A nanobody against an alphaproteobacterial aldehyde-activating protein

How does a binder cover exposed hydrophobic side chains while satisfying the polar groups that lie among them? That is the problem posed by this site on an aldehyde-activating protein from Alphaproteobacteria. All structures and binding changes here are computed, and none is measured in the lab.

Here is the target: MLISGQCLCGAVHYRGETEPQFQVKCYCTDCRKSSAAGHAAMMGFAREAIAVSGEVKEFHSRADSGTEVARAFCPICGSGIYSKNAAMPHLIFLRASTLDNPDLFAPQIVVWAARAPSWDPVAKGIQAFSEGPPRG

And here is the starting nanobody: QVQLQESGGGLVQPGGSLRLSCIASGRTDILFGMGWFRQVPGKERTFVSGIVLIDDKTYYVNSVKGRFTISRDRAKNTVYLQMNSLKPEDTAVYYCAALNPLKMSYYWGQGTQVTVSS

Co-folded model of the target and the binder:
């Protein structure tokens, strides 16, 4: 499939011709805060199949699992573009909200569903996981 | 918790074939996908092939397309990697990986050595 998208101001854009390997809605707190919405809608692609153009700035943080996550955004307009998870080094996760055709996003699962705020409910008919696995 | 056990590695001549197996046990109901990575000493572990467990859709790194085939036996919670037309550059430790979508991370097996040399 042909994938393209850009930030609000157009300074950052991406493209690729590939299929997504992982399509997820995540309601965890980090995803809620970094998306400025109730959840993050993310499409995972092979990194080498996606060409990103323009200058991004990355915010680095550590997930509750201990994994380093880099979240890239346009420094001009603030749009979140992608994330990279050190535990999944072959994937880049594009923010579906930045797709030129947003209907290409077909979420396969919802994670951290129990954290969904009342104004952003989990849609019915998608496999949903309530929360992460118990801490060991 | 998920445990993964690989088998099927070994020494083979260039052009030969091997079949890797990976048996998953434990909380396998939480997994989104399974697949294979490989690692050459001194380098990072790199993606080889994967299969999505809900629809059996398969993925390959370009260097193995047409030579490697991933498949699974759903009843046995087992994933296979058929490796044909092996080349010396395929020499690596091969790791089975199972994707935990909640952690956005993998469970790993202990690895099986594949050596392609004359």

Numbering is sequential along each chain, not by an antibody scheme. The binder's F32 in CDR1 and L99, P101 and M104 in CDR3 surround target F22. Its Y106 and framework residues F37 and F47 meet target H90, while K57 in CDR2 forms a salt bridge with target E19. Each mutant is built on, and compared with, the best binder so far, which we call the working design.

1. Under Y59G+L99V, predicted affinity moves downward. Y59 in CDR2 lies against target P20 and Q21 and hydrogen-bonds to the P20 backbone, while L99 touches target F22 and M88. Both substitutions plausibly remove packing surface, but the mutant has no reliable pose and we cannot divide the blame.

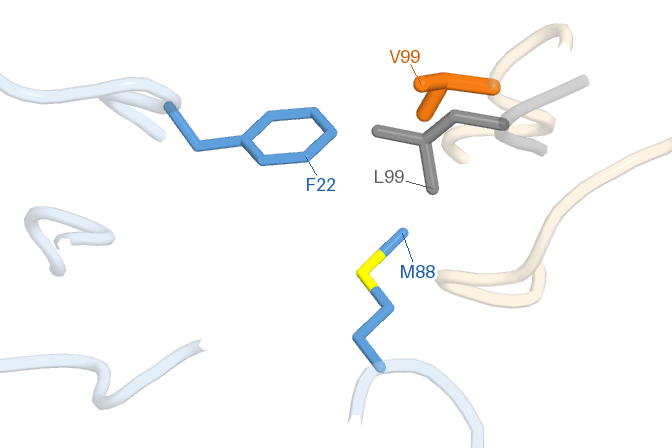
L99V beside target F22 and M88, with the old side chain gray, the new one orange and target residues blue. The close-ups each come from a single predicted structure, whose polar contacts are dashed; the text goes by what most predictions agree on, which may be fewer bonds.

2. The binder is changed by L99Y, and what follows for predicted binding is severe impairment. The mutant cannot be placed with confidence. Perhaps the space leucine occupies against target F22 and M88 cannot take a long, rigid ring with a polar tip.

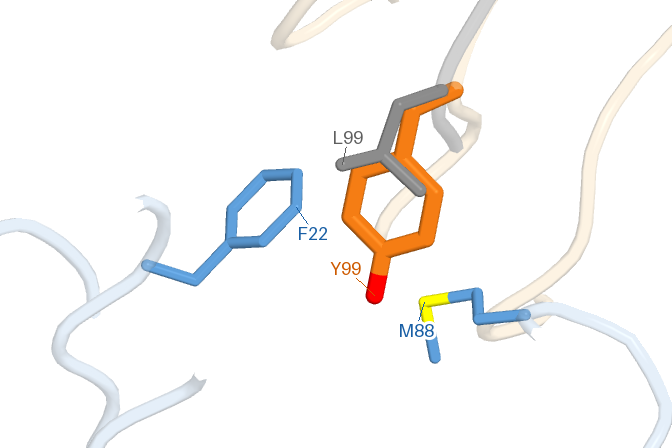
L99Y beside target F22 and M88.

3. The model suggests that F32E+Y59F leaves affinity lower than before. Binder position 32 keeps target F22 and I109 but loses Q108, and now puts a charge against hydrophobic neighbors. F59 rests on target E19, P20 and Q21 without tyrosine's hydrogen bond. Either cost could outweigh a new contact between binder I30 and target F129.

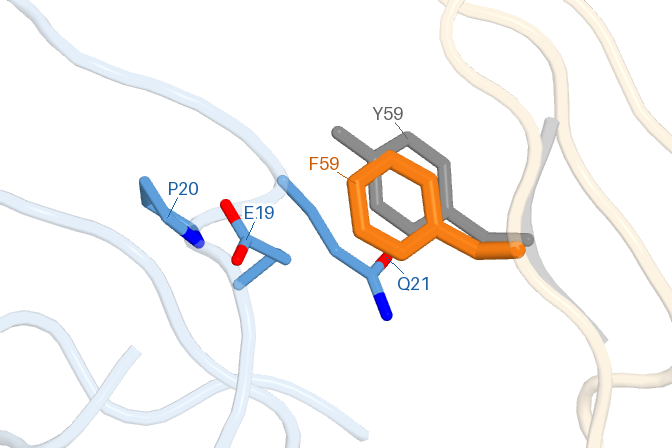
Y59F beside target E19, P20 and Q21.

4. Under F32Y+K57S+L102T, computed affinity falls. No dependable pose emerges, so we reason from the old contacts. Serine cannot keep the salt bridge to target E19, threonine offers less than leucine to target V111 and F129, and tyrosine adds a hydroxyl near target F22. Any of these might contribute.

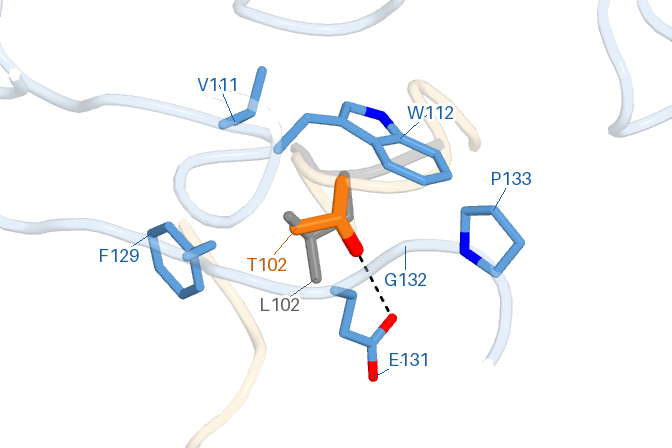
L102T among target V111, W112, F129 and E131.

5. The next change is L102D, and the predicted result is impaired binding. This CDR3 leucine lies against target V111, F129, E131 and G132. The mutant's placement is uncertain, but a carboxylate seems poorly suited to a hydrophobic patch with an acidic neighbor.

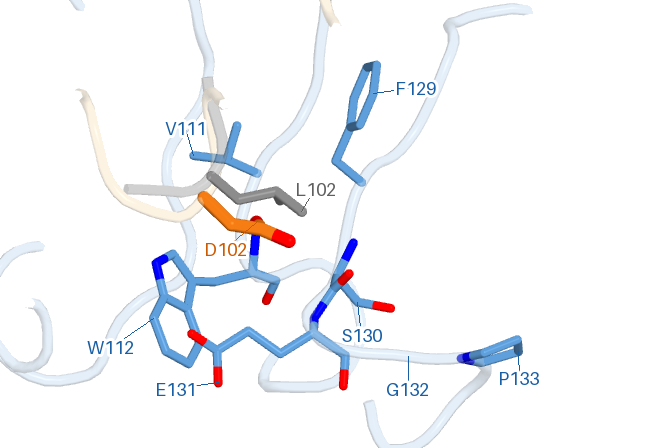
L102D among target V111, W112, F129 and E131.

6. The model puts affinity far lower with F32Y+Y106N. Y106 in CDR3 covers target M88 and H90 and hydrogen-bonds to the histidine, which a short asparagine may not reach. Without a trustworthy pose or separate mutants, the hydroxyl added at binder position 32 remains a suspect too.

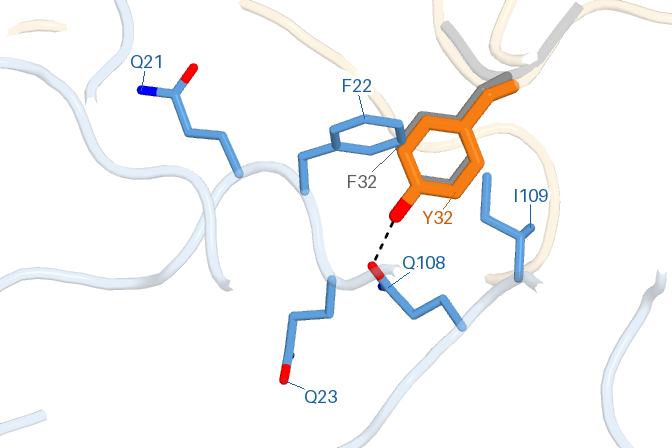
F32Y near target F22, Q108 and I109.

7. Under F32Y+L99G+Y106T, expected affinity drops steeply. The model cannot settle on a pose. Glycine removes the side chain touching target F22 and M88, and threonine removes the ring over target M88 and H90. Lost packing is a likely explanation, though F32Y may contribute.

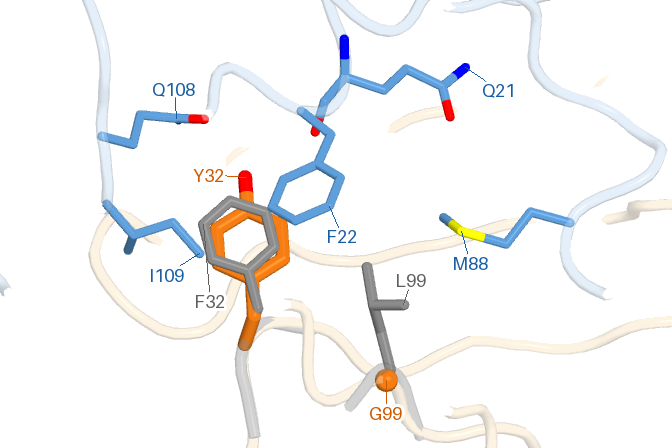
F32Y+L99G, laid onto the earlier design's pose, near target F22, M88, Q108 and I109.

8. The binder is changed by V52N, and what follows for predicted binding is enhancement. This CDR2 valine only grazes target Q21, whereas asparagine hydrogen-bonds to the Q21 backbone and to target Q108. Binder D55 also gains a bond to Q108, though binder M104 loses contact with target F22. A small amide apparently suits this polar spot. The mutant becomes the working design.

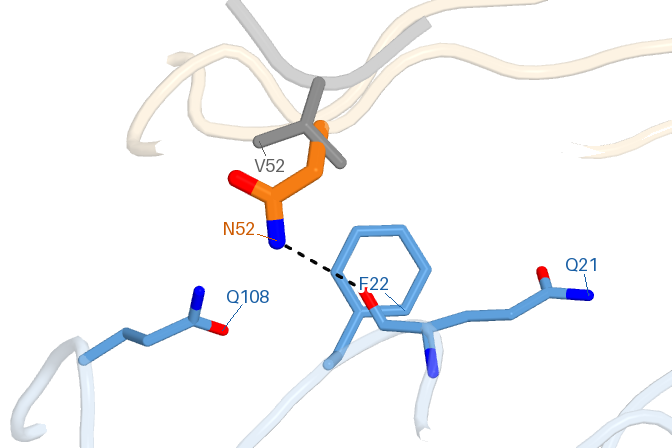
V52N beside target Q21, F22 and Q108.

9. The model suggests that Y106Q leaves affinity lower. Glutamine still touches target M88 but loses both the packing and the hydrogen bond with target H90. Since this substitution comes alone, we can infer that tyrosine's engagement of the histidine is useful.

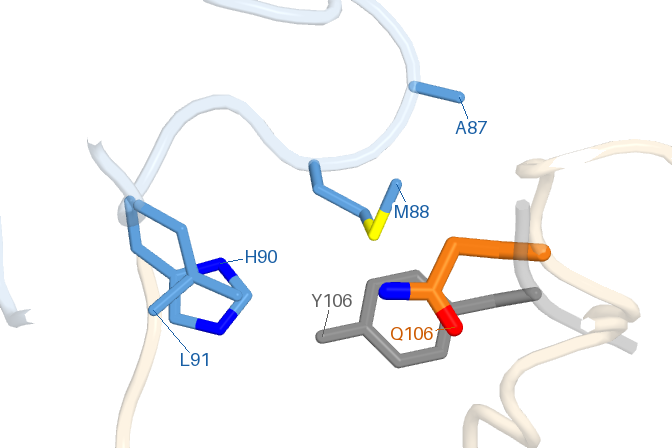
Y106Q beside target A87, M88, H90 and L91.

10. Under N52V+S105P, predicted affinity moves sharply downward. Valine cannot make asparagine's bonds to target Q21 and Q108. S105 scarcely reaches target A87, but proline could distort CDR3 between the binder's M104 and Y106. With no secure pose, that remains conjecture.

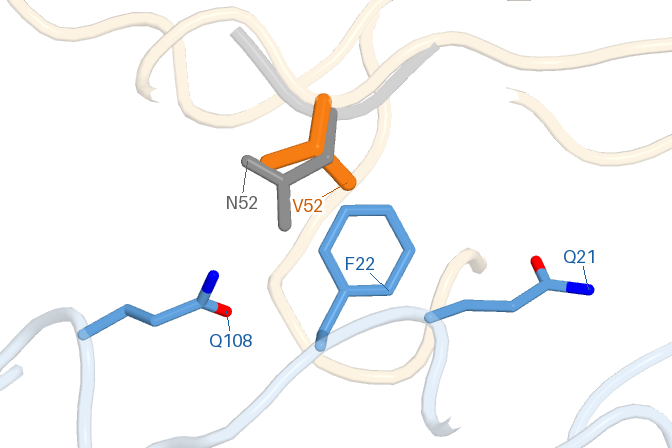
N52V, laid onto the earlier design's pose, near target Q21, F22 and Q108.

11. With Y59W+L99I+L102M, the computed result is stronger binding. W59 gives up tyrosine's hydrogen bond but spans target E19, P20 and Q21. I99 keeps target F22 and M88. M102 retains a backbone bond to target W112 and shifts from target F129 to S130 and E131. Better shape fit is plausible, though no single substitution can take the credit. All three enter the working design.

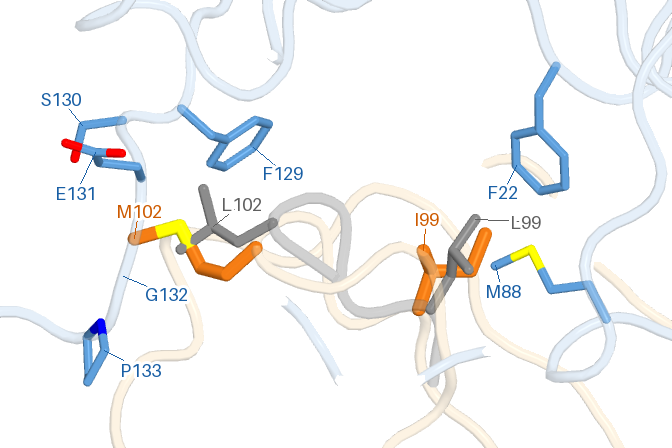
L99I+L102M with target F22, M88, F129, S130 and E131.

12. The model suggests that P101E leaves affinity far lower. In the working design, this CDR3 proline now rests on target F129, while glutamate contacts target V111 instead. Placing a charge on hydrophobic surface may be costly, as may losing proline's restraint on the loop.

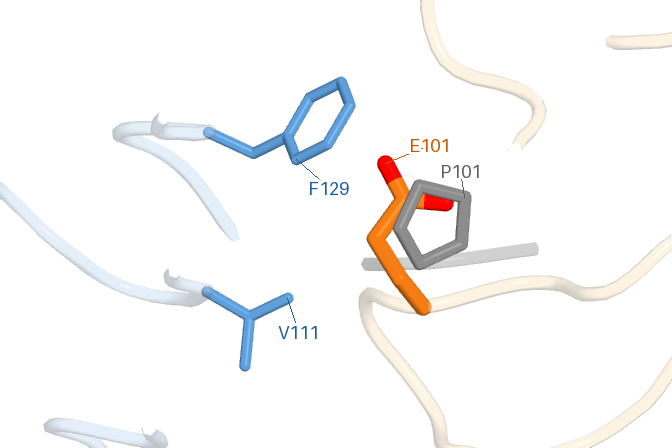
P101E beside target V111 and F129.

13. Under G33N+N100D, predicted affinity moves upward. In CDR1, glycine only brushes target F22, and asparagine only brushes target Q21 and F22. CDR3 position 100 has no lasting target contact before or after. The contacts do not explain this gain. Both substitutions join the working design.

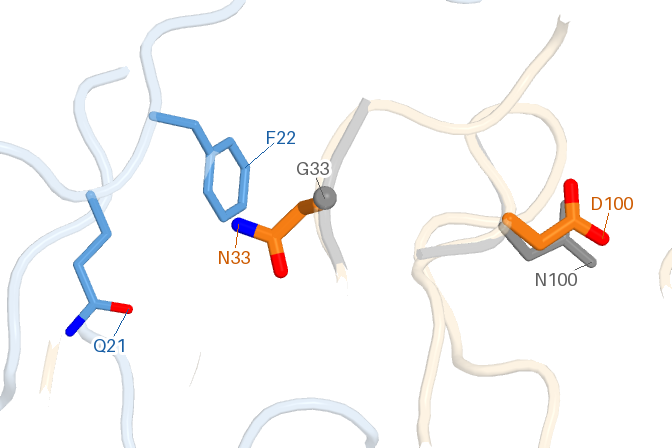
G33N+N100D with target Q21 and F22.

14. The binder takes I30V+I54F+I99L, and predicted binding is greatly impaired. V30 nearly loses target F129, position 54 switches from target Q108 to Q127, and L99 keeps isoleucine's partners. Binder F32, N33 and P101 gain contacts, but N52 and D55 lose their hydrogen bonds to the target. The bulky F54 may disturb that CDR2 network, although it is not tested alone.

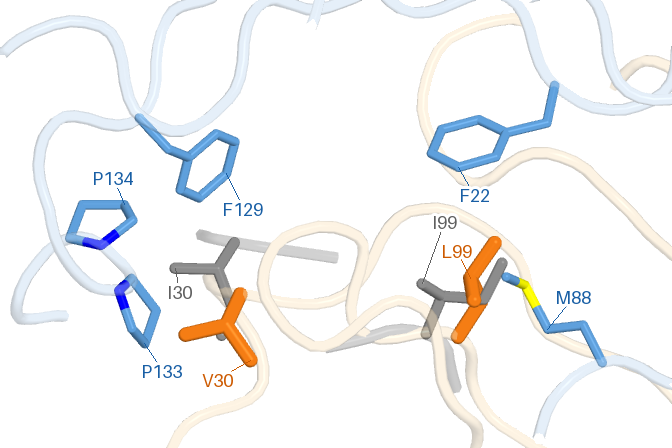
I30V+I99L with target F22, M88 and F129.

15. The model suggests that I30L+S105N leaves affinity about where it was. Leucine covers target F129 as isoleucine does, N105 skims target S65 and T67 as well as A87 and M88, and binder M102 picks up target S130. These additions seem to count for little, and the working design stays unchanged.

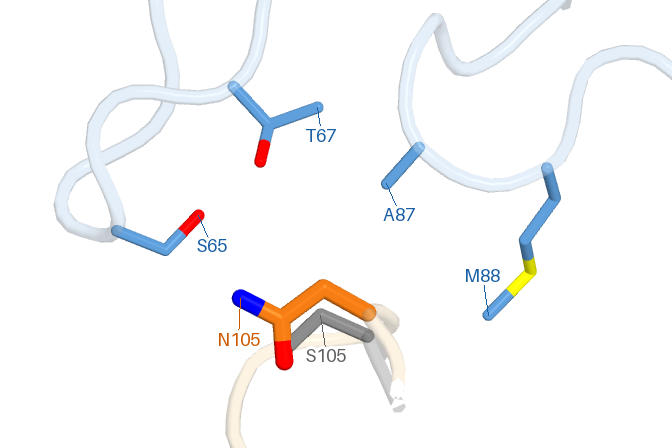
S105N near target S65, T67, A87 and M88.

16. Under D55Y+W59Y+M104I, modelled affinity falls a long way. The mutant replaces the aspartate bonded to target Q108, shrinks the ring over target E19 to Q21, and puts a branched residue where flexible methionine meets target F22 and M88. Each could hurt, but the pose is too uncertain to say which does.

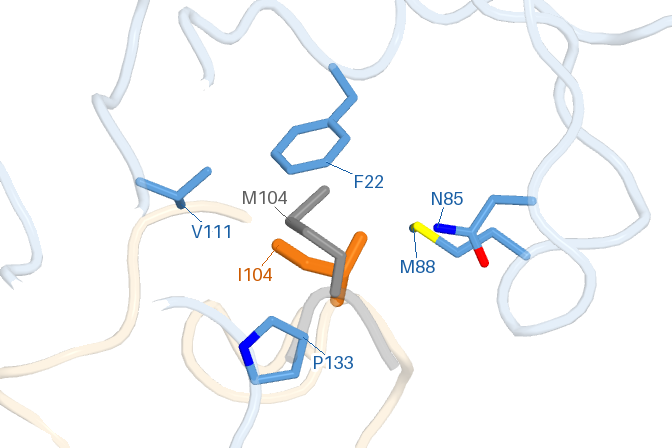
M104I near target F22, N85, M88 and V111.

17. The change is N52I+W59S+P101I, and what follows is a large predicted loss of binding. Isoleucine cannot reproduce N52's bonds to target Q21 and Q108, serine lacks tryptophan's broad face, and CDR3 loses the proline against target F129. No convincing pose is available to check these explanations.

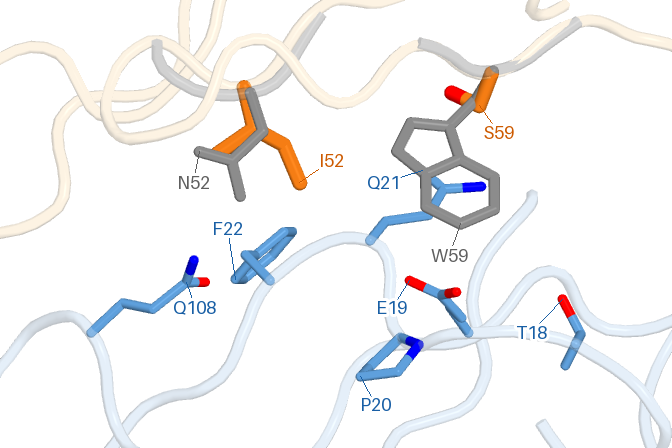
N52I+W59S, laid onto the earlier design's pose, near target E19, P20, Q21 and Q108.

18. The model suggests that N33F+N52H leaves affinity much lower. F33 now leans on target Q21, and H52 keeps both of asparagine's hydrogen bonds. However, binder I54 and D55 lose target Q108, and binder M104 loses target M88. The larger side chains may hold their own contacts while displacing others.

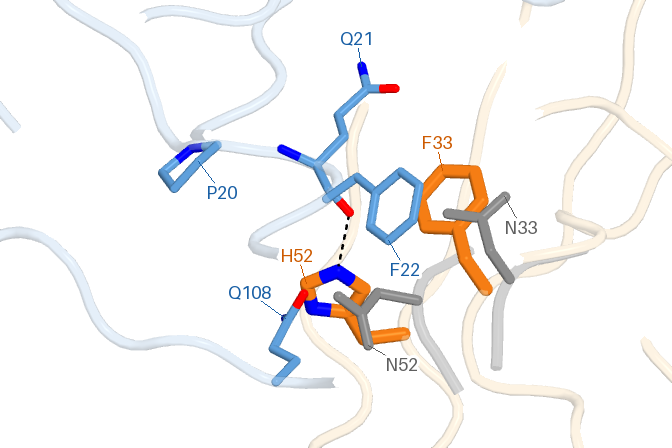
N33F+N52H beside target P20, Q21, F22 and Q108.

The best design overall is mutant 13, which carries G33N+V52N+Y59W+L99I+N100D+L102M. It is predicted to bind far better than the start, with a confidently modelled interface.

Its sequence is: QVQLQESGGGLVQPGGSLRLSCIASGRTDILFNMGWFRQVPGKERTFVSGINLIDDKTWYVNSVKGRFTISRDRAKNTVYLQMNSLKPEDTAVYYCAAIDPMKMSYYWGQGTQVTVSS

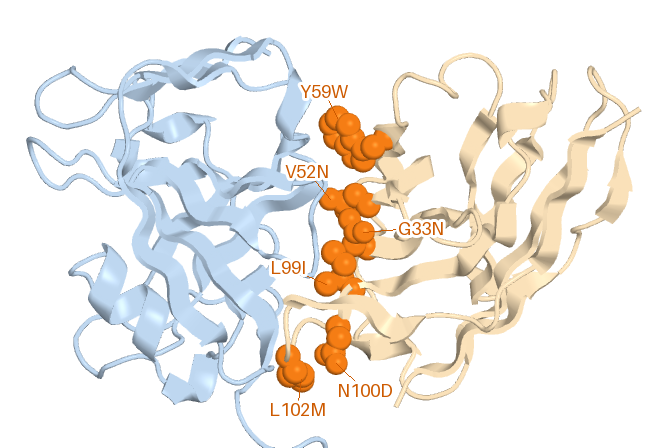
The final complex, with the target pale blue, the binder pale orange and side chains that differ from the start as orange spheres.

So what does this target want? The predictions favor hydrophobic cover for target F22 and M88, supplied by binder F32, I99 and M104, with a medium aliphatic side chain at 99. They favor tyrosine at binder position 106, joining F37 and F47 around target H90. Target F129 ends up with nonpolar partners too, the binder's I30, P101 and M102.

In CDR2, the clearest predicted gain is a small amide at 52, bonding to target Q21 and Q108, with binder I54 and D55 also engaging Q108. A broad aromatic at binder position 59 covers target E19 to Q21, and the binder's K57 pairs with E19.

The predictions argue against acids at binder positions 101 and 102, tyrosine at 99 and glutamine at 106. Less certainly, because those substitutions come in combination, they disfavor small residues at 59 and 99 and added bulk at 33, 52, 54 and 55.